# Single edits to a minibinder against a putative transposase

The target is a putative transposase from Bacillota.

Target sequence: MTVAIYSATQEFVLETRKNMPKRLVSVSGILHYLGVSTSGYYAWRSHTPSKTEMHREQMKEKIQDIYHKSHENYGAPKITAVLRQQGVPTSERTIGIYMHDMGIHAQ

Starting binder sequence: GPYLSEKERFLYVAEGKENPRMREIARDFKRYLRNARGKSKKELEKEAKRLEKKFEAAGIKDEFLKLAIRYMVFVMKKVVEAA

This is the structural model for those sequences.
Amino acid sequence: MTVAIYSATQEFVLETRKNMPKRLVSVSGILHYLGVSTSGYYAWRSHTPSKTEMHREQMKEKIQDIYHKSHENYGAPKITAVLRQQGVPTSERTIGIYMHDMGIHAQ
Amino acid sequence: GPYLSEKERFLYVAEGKENPRMREIARDFKRYLRNARGKSKKELEKEAKRLEKKFEAAGIKDEFLKLAIRYMVFVMKKVVEAA
Repeated sequence: MTVAIYSATQEFVLETRKNMPKRLVSVSGILHYLGVSTSGYYAWRSHTPSKTEMHREQMKEKIQDIYHKSHENYGAPKITAVLRQQGVPTSERTIGIYMHDMGIHAQ
Repeated sequence: GPYLSEKERFLYVAEGKENPRMREIARDFKRYLRNARGKSKKELEKEAKRLEKKFEAAGIKDEFLKLAIRYMVFVMKKVVEAA
């Protein structure tokens, strides 16, 4: 059952991000709703899972969420400020690197 | 600025804010998964088919919500396969 949920979740998220890029999607949100482990998902998804990879993916989801809610207006300074208010230790340089890797920028 | 918890983000997407039919669909799906442990493969298949028909009959037209329903149907099929 858990592997079926993980594979379906990956497919849903990838398809949604490709076909409906303005829709808000969250792997951890889906898995929380279904009552299954987020750490188990990242272990299943990767052939060599690491805490660093899991942290990166979770950070990308947080950045995407903030960027989406700002209607694509927020850049690295504002996204960093929001993340720090949420208790996420980070820097503007780090967030800028993430945004570049994600192909997004402030409008 | 405004933020949603990770659980609220999926509920917003999957249930639709103002769509009671989608909310019922999401509730039925979660109940199916919760109850799967105590059921045979035949019982799980019968219930999955019943829910698939119910979800189709709901008349959801939003393309993203239709994709979410397809996800739920796919998960139920995988649960049956694993039973």

All structures here are modelled, and each binding outcome is a prediction drawn from them rather than a measurement.

## F64D

In the starting design, the first template, binder Phe64 on helix 4 rests against target Phe12, Thr16, Met20, Arg23 and Val25. With F64D, the binder is predicted to hold the target far more firmly, and this variant becomes the template.

Asp64 forms a salt bridge with target Arg23, and the binder settles into a different pose. Its Lys7 and Leu11 now reach target His32, while its Ala68 leaves target Phe12. Charge pairing probably suits this site better than aromatic packing, although the repositioning may supply part of the gain.

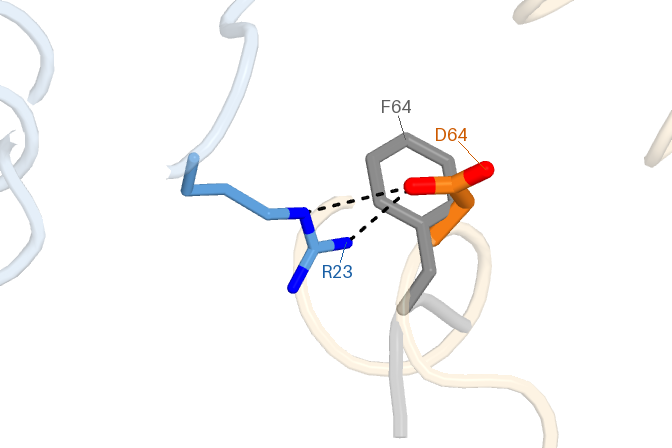
F64D beside target Arg23, with the old side chain in gray, the new one in orange and target residues in blue. Throughout, dashed lines are the polar contacts of just the one model drawn; a bond that most other predictions lack is treated as absent in the text.

## K7V

Binder Lys7, on helix 1, lies against target Gly29 and His32. The K7V edit is predicted to disfavor binding and is not kept.

The pose changes, and Val7 trades those contacts for a backbone-to-backbone hydrogen bond with target Leu24. Binder Phe10 also parts from target Tyr33. A short, branched side chain probably cannot span the distance that lysine covers.

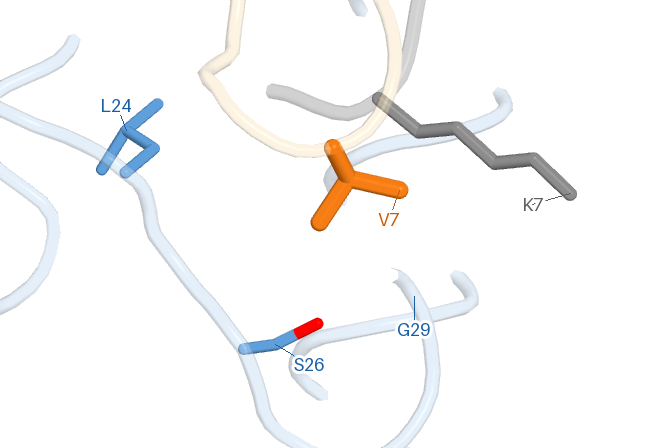
K7V with target Leu24, Ser26 and Gly29.

## A68Y

A68Y places a large aromatic ring on helix 4, where binder Ala68 only grazes target Leu34. The prediction classes this variant as affinity-reducing, so alanine stays.

Tyr68 makes only marginal contact with target Leu24. Contacts along binder helix 2 are rearranged: Phe29 and Lys30 gain target Tyr33, Met22 loses it, and Leu33 leaves target Ile5. The added bulk seems to disturb nearby packing while contributing little of its own.

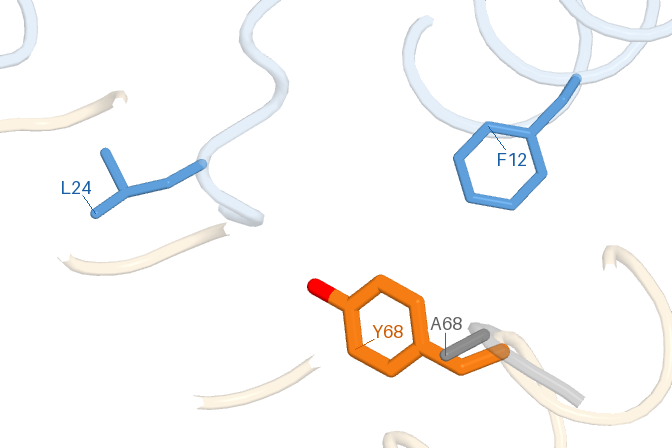
A68Y with target Phe12 and Leu24.

## A26N

Binder Ala26, on helix 2, sits just within reach of target Tyr33 and Leu34. The computed outcome of A26N is a large gain in binding, and the edit joins F64D in the template.

Asn26 lies against target Tyr33 and hydrogen-bonds to it. Binder Phe29 and Lys30 also close on that ring as Met22 leaves it, and binder Leu33 reaches target Met1. A compact amide appears to have the length and polarity to engage the tyrosine and seat helix 2 around it.

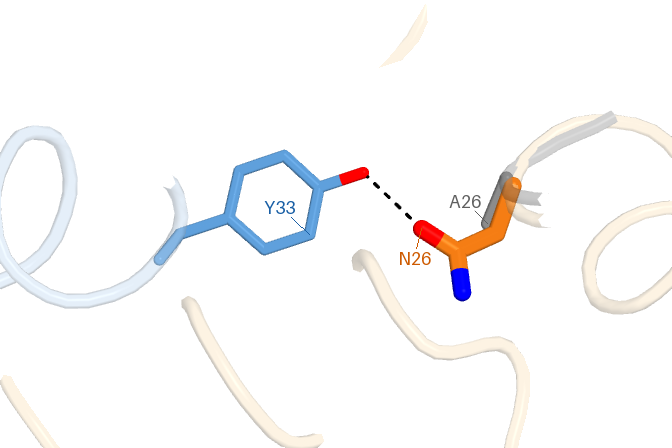
A26N beside target Tyr33.

## K78L

Binder Lys78, on helix 4, runs along target Ala4, Ser7 and Ala8 and forms a salt bridge with Glu11. Swapping in leucine is expected to leave a far weaker binder, and the template keeps lysine.

The variant cannot be placed reliably on the target, so its contacts are unknown. Leucine retains hydrocarbon surface but lacks the charge and reach of lysine, which makes loss of the salt bridge a plausible cause.

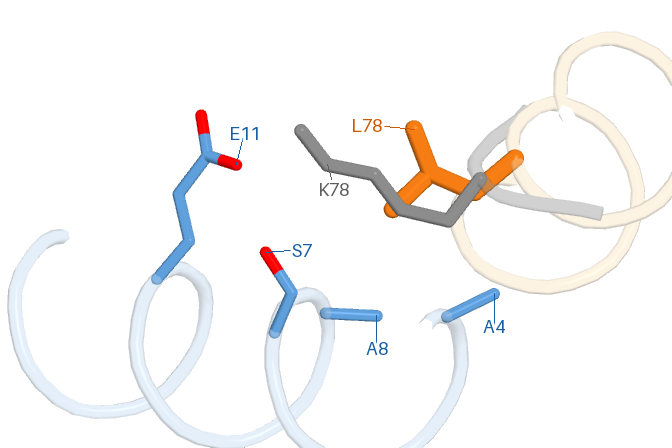
K78L with target Ala4, Ser7, Ala8 and Glu11.

## R70W

On helix 4, binder Arg70 touches target Phe12 and pairs with the charge of target Glu15. Set against the template, the R70W variant is a much weaker binder in the prediction and is dropped.

Trp70 covers target Phe12, Thr16 and Met20, but it cannot form the salt bridge, and binder Leu67 loses contact with Thr16. The broader nonpolar surface apparently fails to make up for the missing charge pair.

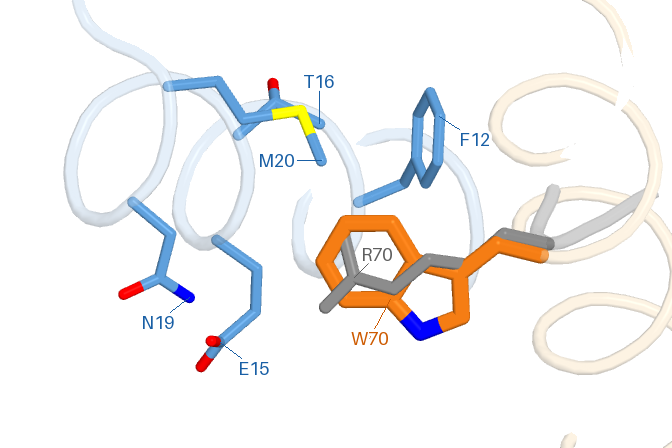
R70W with target Phe12, Glu15, Thr16, Asn19 and Met20.

## M72S

Binder Met72, on helix 4, only brushes target Tyr33. With M72S, the modelled binder holds the target far less firmly, so methionine is retained.

Ser72 has no persistent contact with the target. Binder Arg70 loses its salt bridge to target Glu15, and binder Phe74 exchanges contact with that glutamate for target Ala8. Methionine may therefore act indirectly, supporting the packing that positions other interface residues.

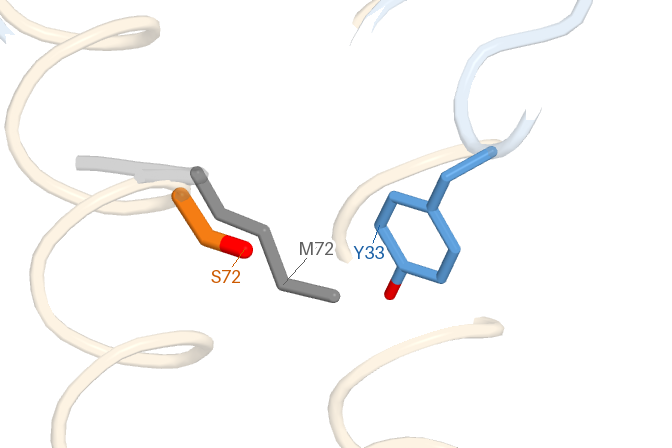
M72S near target Tyr33.

## N26W

N26W puts tryptophan on helix 2 in place of binder Asn26, which touches target Tyr33 and hydrogen-bonds to it. The edit is predicted to strongly disfavor binding and is not carried forward.

Trp26 still leans on the tyrosine, but the hydrogen bond disappears. So do the contact of binder Phe29 with that ring and the salt bridge from binder Arg70. The site seems to need a well-placed polar group more than extra surface.

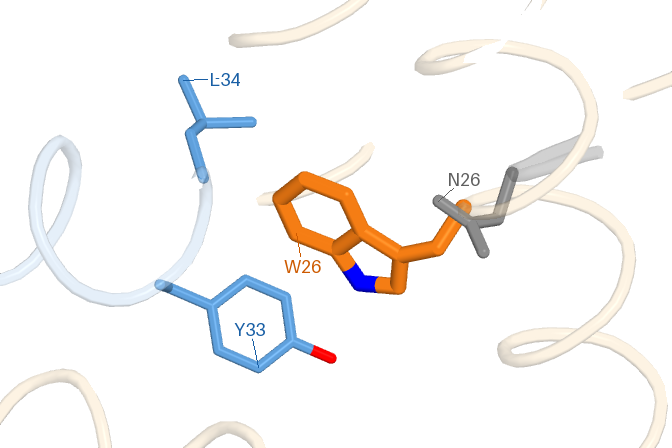
N26W with target Tyr33 and Leu34.

## Y71E

Binder Tyr71, on helix 4, hydrogen-bonds to target Thr9 and nestles among Thr9, Phe12, Ile30 and Leu34. Y71E is classed as strongly affinity-reducing in the prediction, leaving the template unchanged.

Glu71 keeps a hydrogen bond to Thr9 and still meets Phe12 and Ile30, but its packing against Thr9 and Leu34 is gone. Placing a carboxylate in this largely nonpolar patch is probably costly, and the hydrogen bond alone appears insufficient.

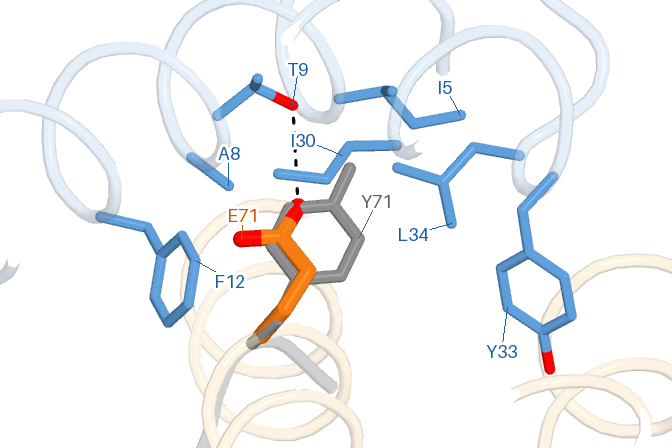
Y71E with target Ile5, Ala8, Thr9, Phe12, Ile30, Tyr33 and Leu34.

## K30L

Binder Lys30, on helix 2, lies along target Tyr33 and hydrogen-bonds to its backbone. The predicted outcome of K30L is no real change in binding, and lysine remains.

Leu30 loses the hydrogen bond and only skims target Tyr33 and Leu34. The lysine contacts thus seem to contribute little, perhaps because a flexible side chain gains little by exchanging water for a protein partner.

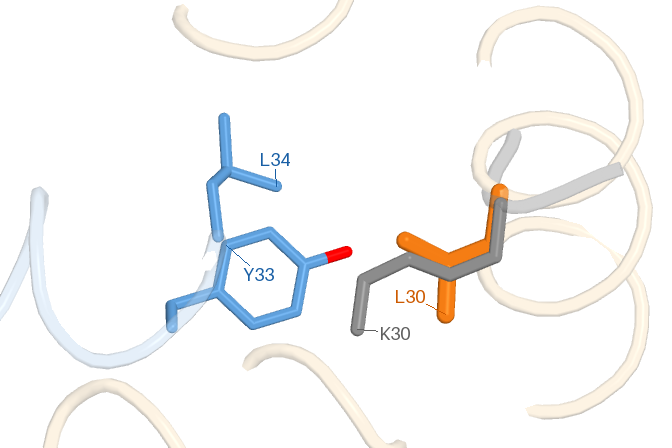
K30L with target Tyr33 and Leu34.

## N26E

Binder Asn26 on helix 2 offers target Tyr33 a neutral amide as a hydrogen-bond partner. Swapping in the longer, charged glutamate is expected to give a much weaker binder, so asparagine stays.

Glu26 makes no hydrogen bond to the tyrosine and scarcely reaches it. The binder moves, and its Ala14 and Phe29 also lose that ring. Alanine, tryptophan and glutamate all lack the hydrogen bond seen with asparagine, which suggests that it organizes this part of the interface.

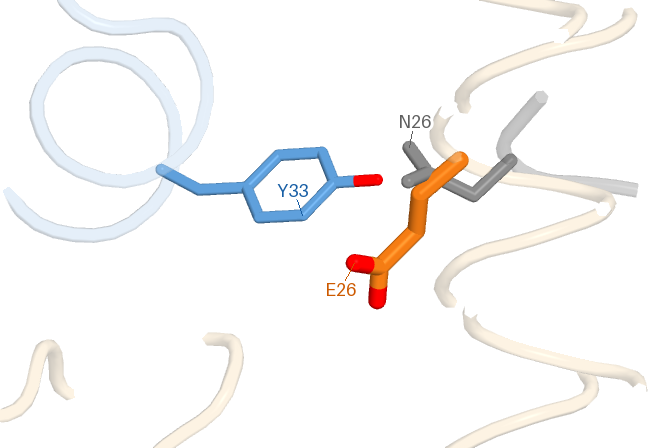
N26E beside target Tyr33.

## E6G

E6G removes the side chain of binder Glu6, which meets target Leu24 and Ser26 from helix 1. Compared with the template, the variant is predicted to be an equivalent binder and is not adopted.

Gly6 gives up those contacts and makes a backbone hydrogen bond to target Asp65. Either the glutamate matters little or the new bond offsets its loss.

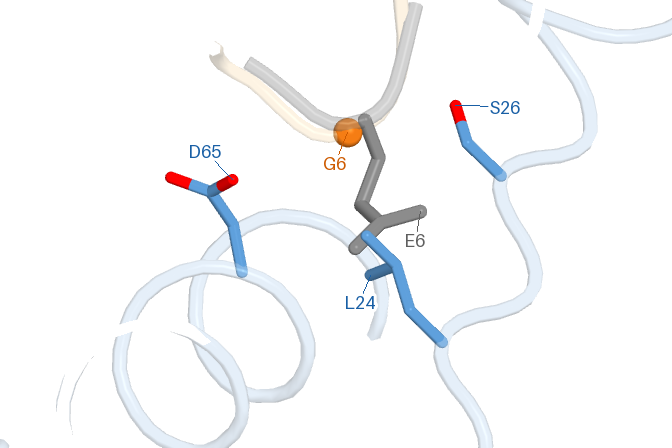
E6G with target Leu24, Ser26 and Asp65.

## Y71F

Y71F removes only the hydroxyl of binder Tyr71, the helix 4 residue that hydrogen-bonds to target Thr9 beside a nonpolar patch. With this edit, the binder is computed to hold the target far less firmly, and tyrosine is kept.

Phe71 still contacts target Phe12, Ile30 and Leu34 but loses Thr9, and the salt bridge from binder Arg70 to target Glu15 also breaks. Together with Y71E, this suggests that the position needs both the ring and the hydrogen bond.

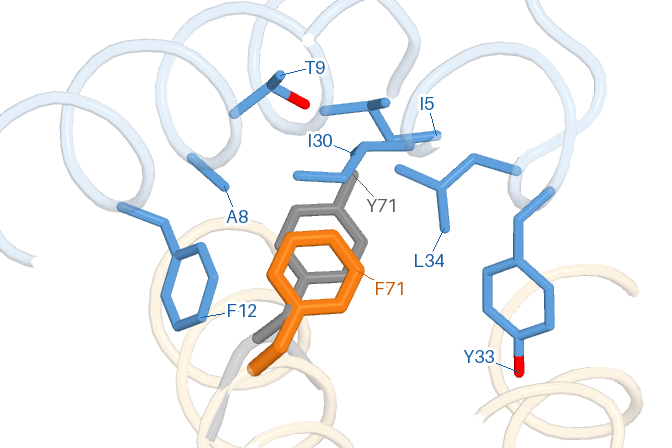
Y71F with target Ile5, Ala8, Thr9, Phe12, Ile30, Tyr33 and Leu34.

## L11K

Binder Leu11, on helix 1, sits against target His32 and Tyr33. L11K is predicted to favor binding and enters the template alongside F64D and A26N.

Lys11 touches the same residues. Elsewhere, binder Phe29 leaves target Leu34 and binder Lys30 loses its hydrogen bond to the target backbone, so the contacts do not explain the gain. Lysine may preserve packing through its methylene groups while presenting a charged tip to water.

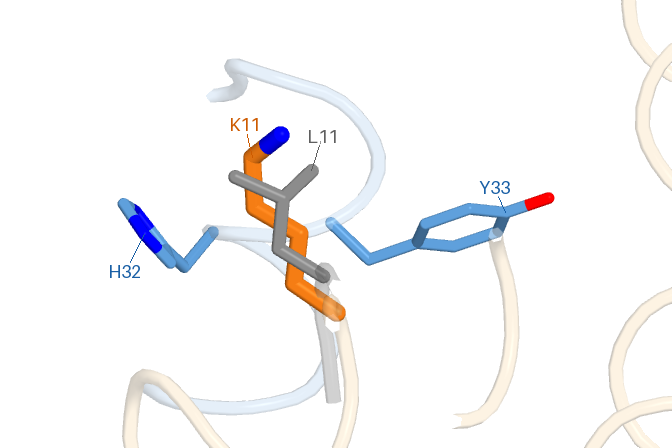
L11K with target His32 and Tyr33.

## D64F

D64F restores the starting phenylalanine on helix 4, where binder Asp64 forms a salt bridge with target Arg23. The predicted classification is affinity-reducing, and the template keeps aspartate.

Phe64 makes only glancing contact with Arg23 and does not recover the packing it has in the starting design. This supports the inference that a negative charge suits the position better than a ring.

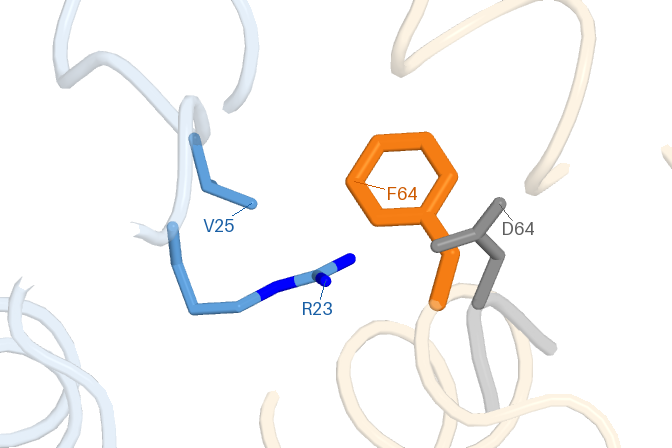
D64F with target Arg23 and Val25.

## E15D

E15D shortens binder Glu15, a helix 1 residue in contact with target Tyr33, while keeping its charge. The modelled outcome is essentially unchanged binding, and glutamate remains.

Asp15 hardly reaches the tyrosine, which suggests that this particular contact with the ring adds little.

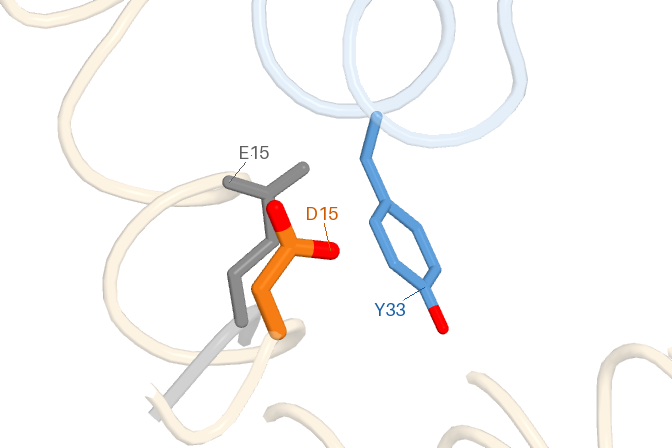
E15D beside target Tyr33.

## S5N

Binder Ser5 lies in the loop before helix 1 and has no lasting contact with the target. Swapping in asparagine is expected to leave an equally good binder, so the template stands.

Asn5 likewise finds no stable partner, as might be expected of a polar exchange outside the interface. The salt bridge from binder Arg70 to target Glu15 is absent in this model, a caution against blaming other outcomes on that bridge alone.

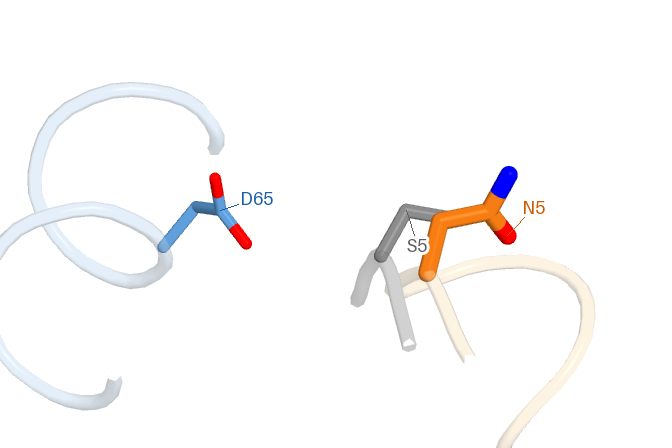
S5N with target Asp65.

## K30E

K30E reverses the charge of binder Lys30, which rests on target Tyr33 from helix 2. Set against the template, the variant is predicted to bind about equally well and is not taken up.

Glu30 makes no consistent target contact, and binder Asn26 loses its packing against the tyrosine. As with K30L, the result suggests that position 30 is tolerant.

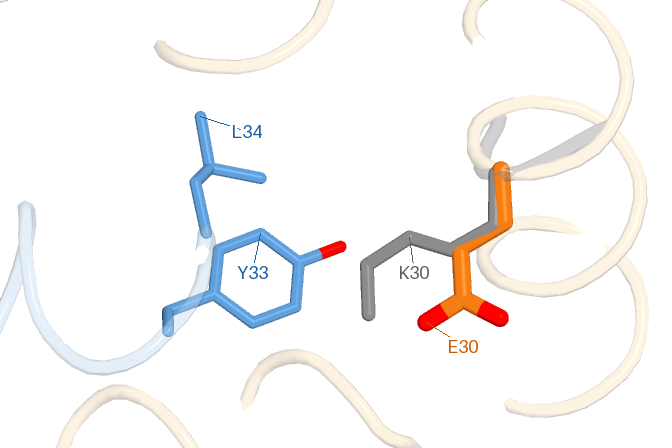
K30E with target Tyr33 and Leu34.

## F64D, A26N and L11K combined

The best design overall carries F64D, A26N and L11K. It is predicted to bind far better than the starting design, and its interface is modelled with confidence.

Final binder sequence: GPYLSEKERFKYVAEGKENPRMREINRDFKRYLRNARGKSKKELEKEAKRLEKKFEAAGIKDEDLKLAIRYMVFVMKKVVEAA

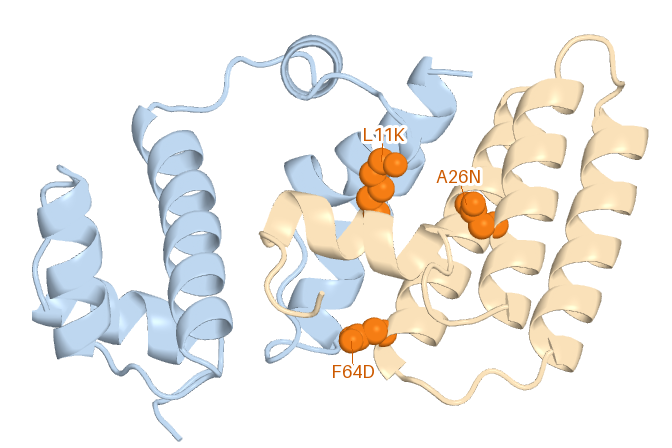
The final complex, with the target in pale blue, the binder in pale orange and side chains that differ from the start as orange spheres.

## What the predictions favor

On binder helix 4, the predictions favor tyrosine at 71, with its ring against target Phe12, Ile30 and Leu34 and its hydroxyl bonded to Thr9. Around it they favor complementary charges: Asp64 for target Arg23, Arg70 for target Glu15 and Lys78 for target Glu11. The hydrophobic replacement tried at each of these charged positions lowers predicted binding. Alanine is preferred to tyrosine at 68, and methionine to serine at 72, although neither position makes much direct contact.

Binder helices 1 and 2 gather around target His32 and Tyr33. Here the predictions favor a compact, hydrogen-bonding asparagine at 26 and long lysine side chains at 7 and 11. They argue against a bulky or acidic residue at 26 and a short, branched one at 7. Binder positions 5, 6, 15 and 30 tolerate the edits tried, so a contact in a model does not by itself show that a side chain is needed.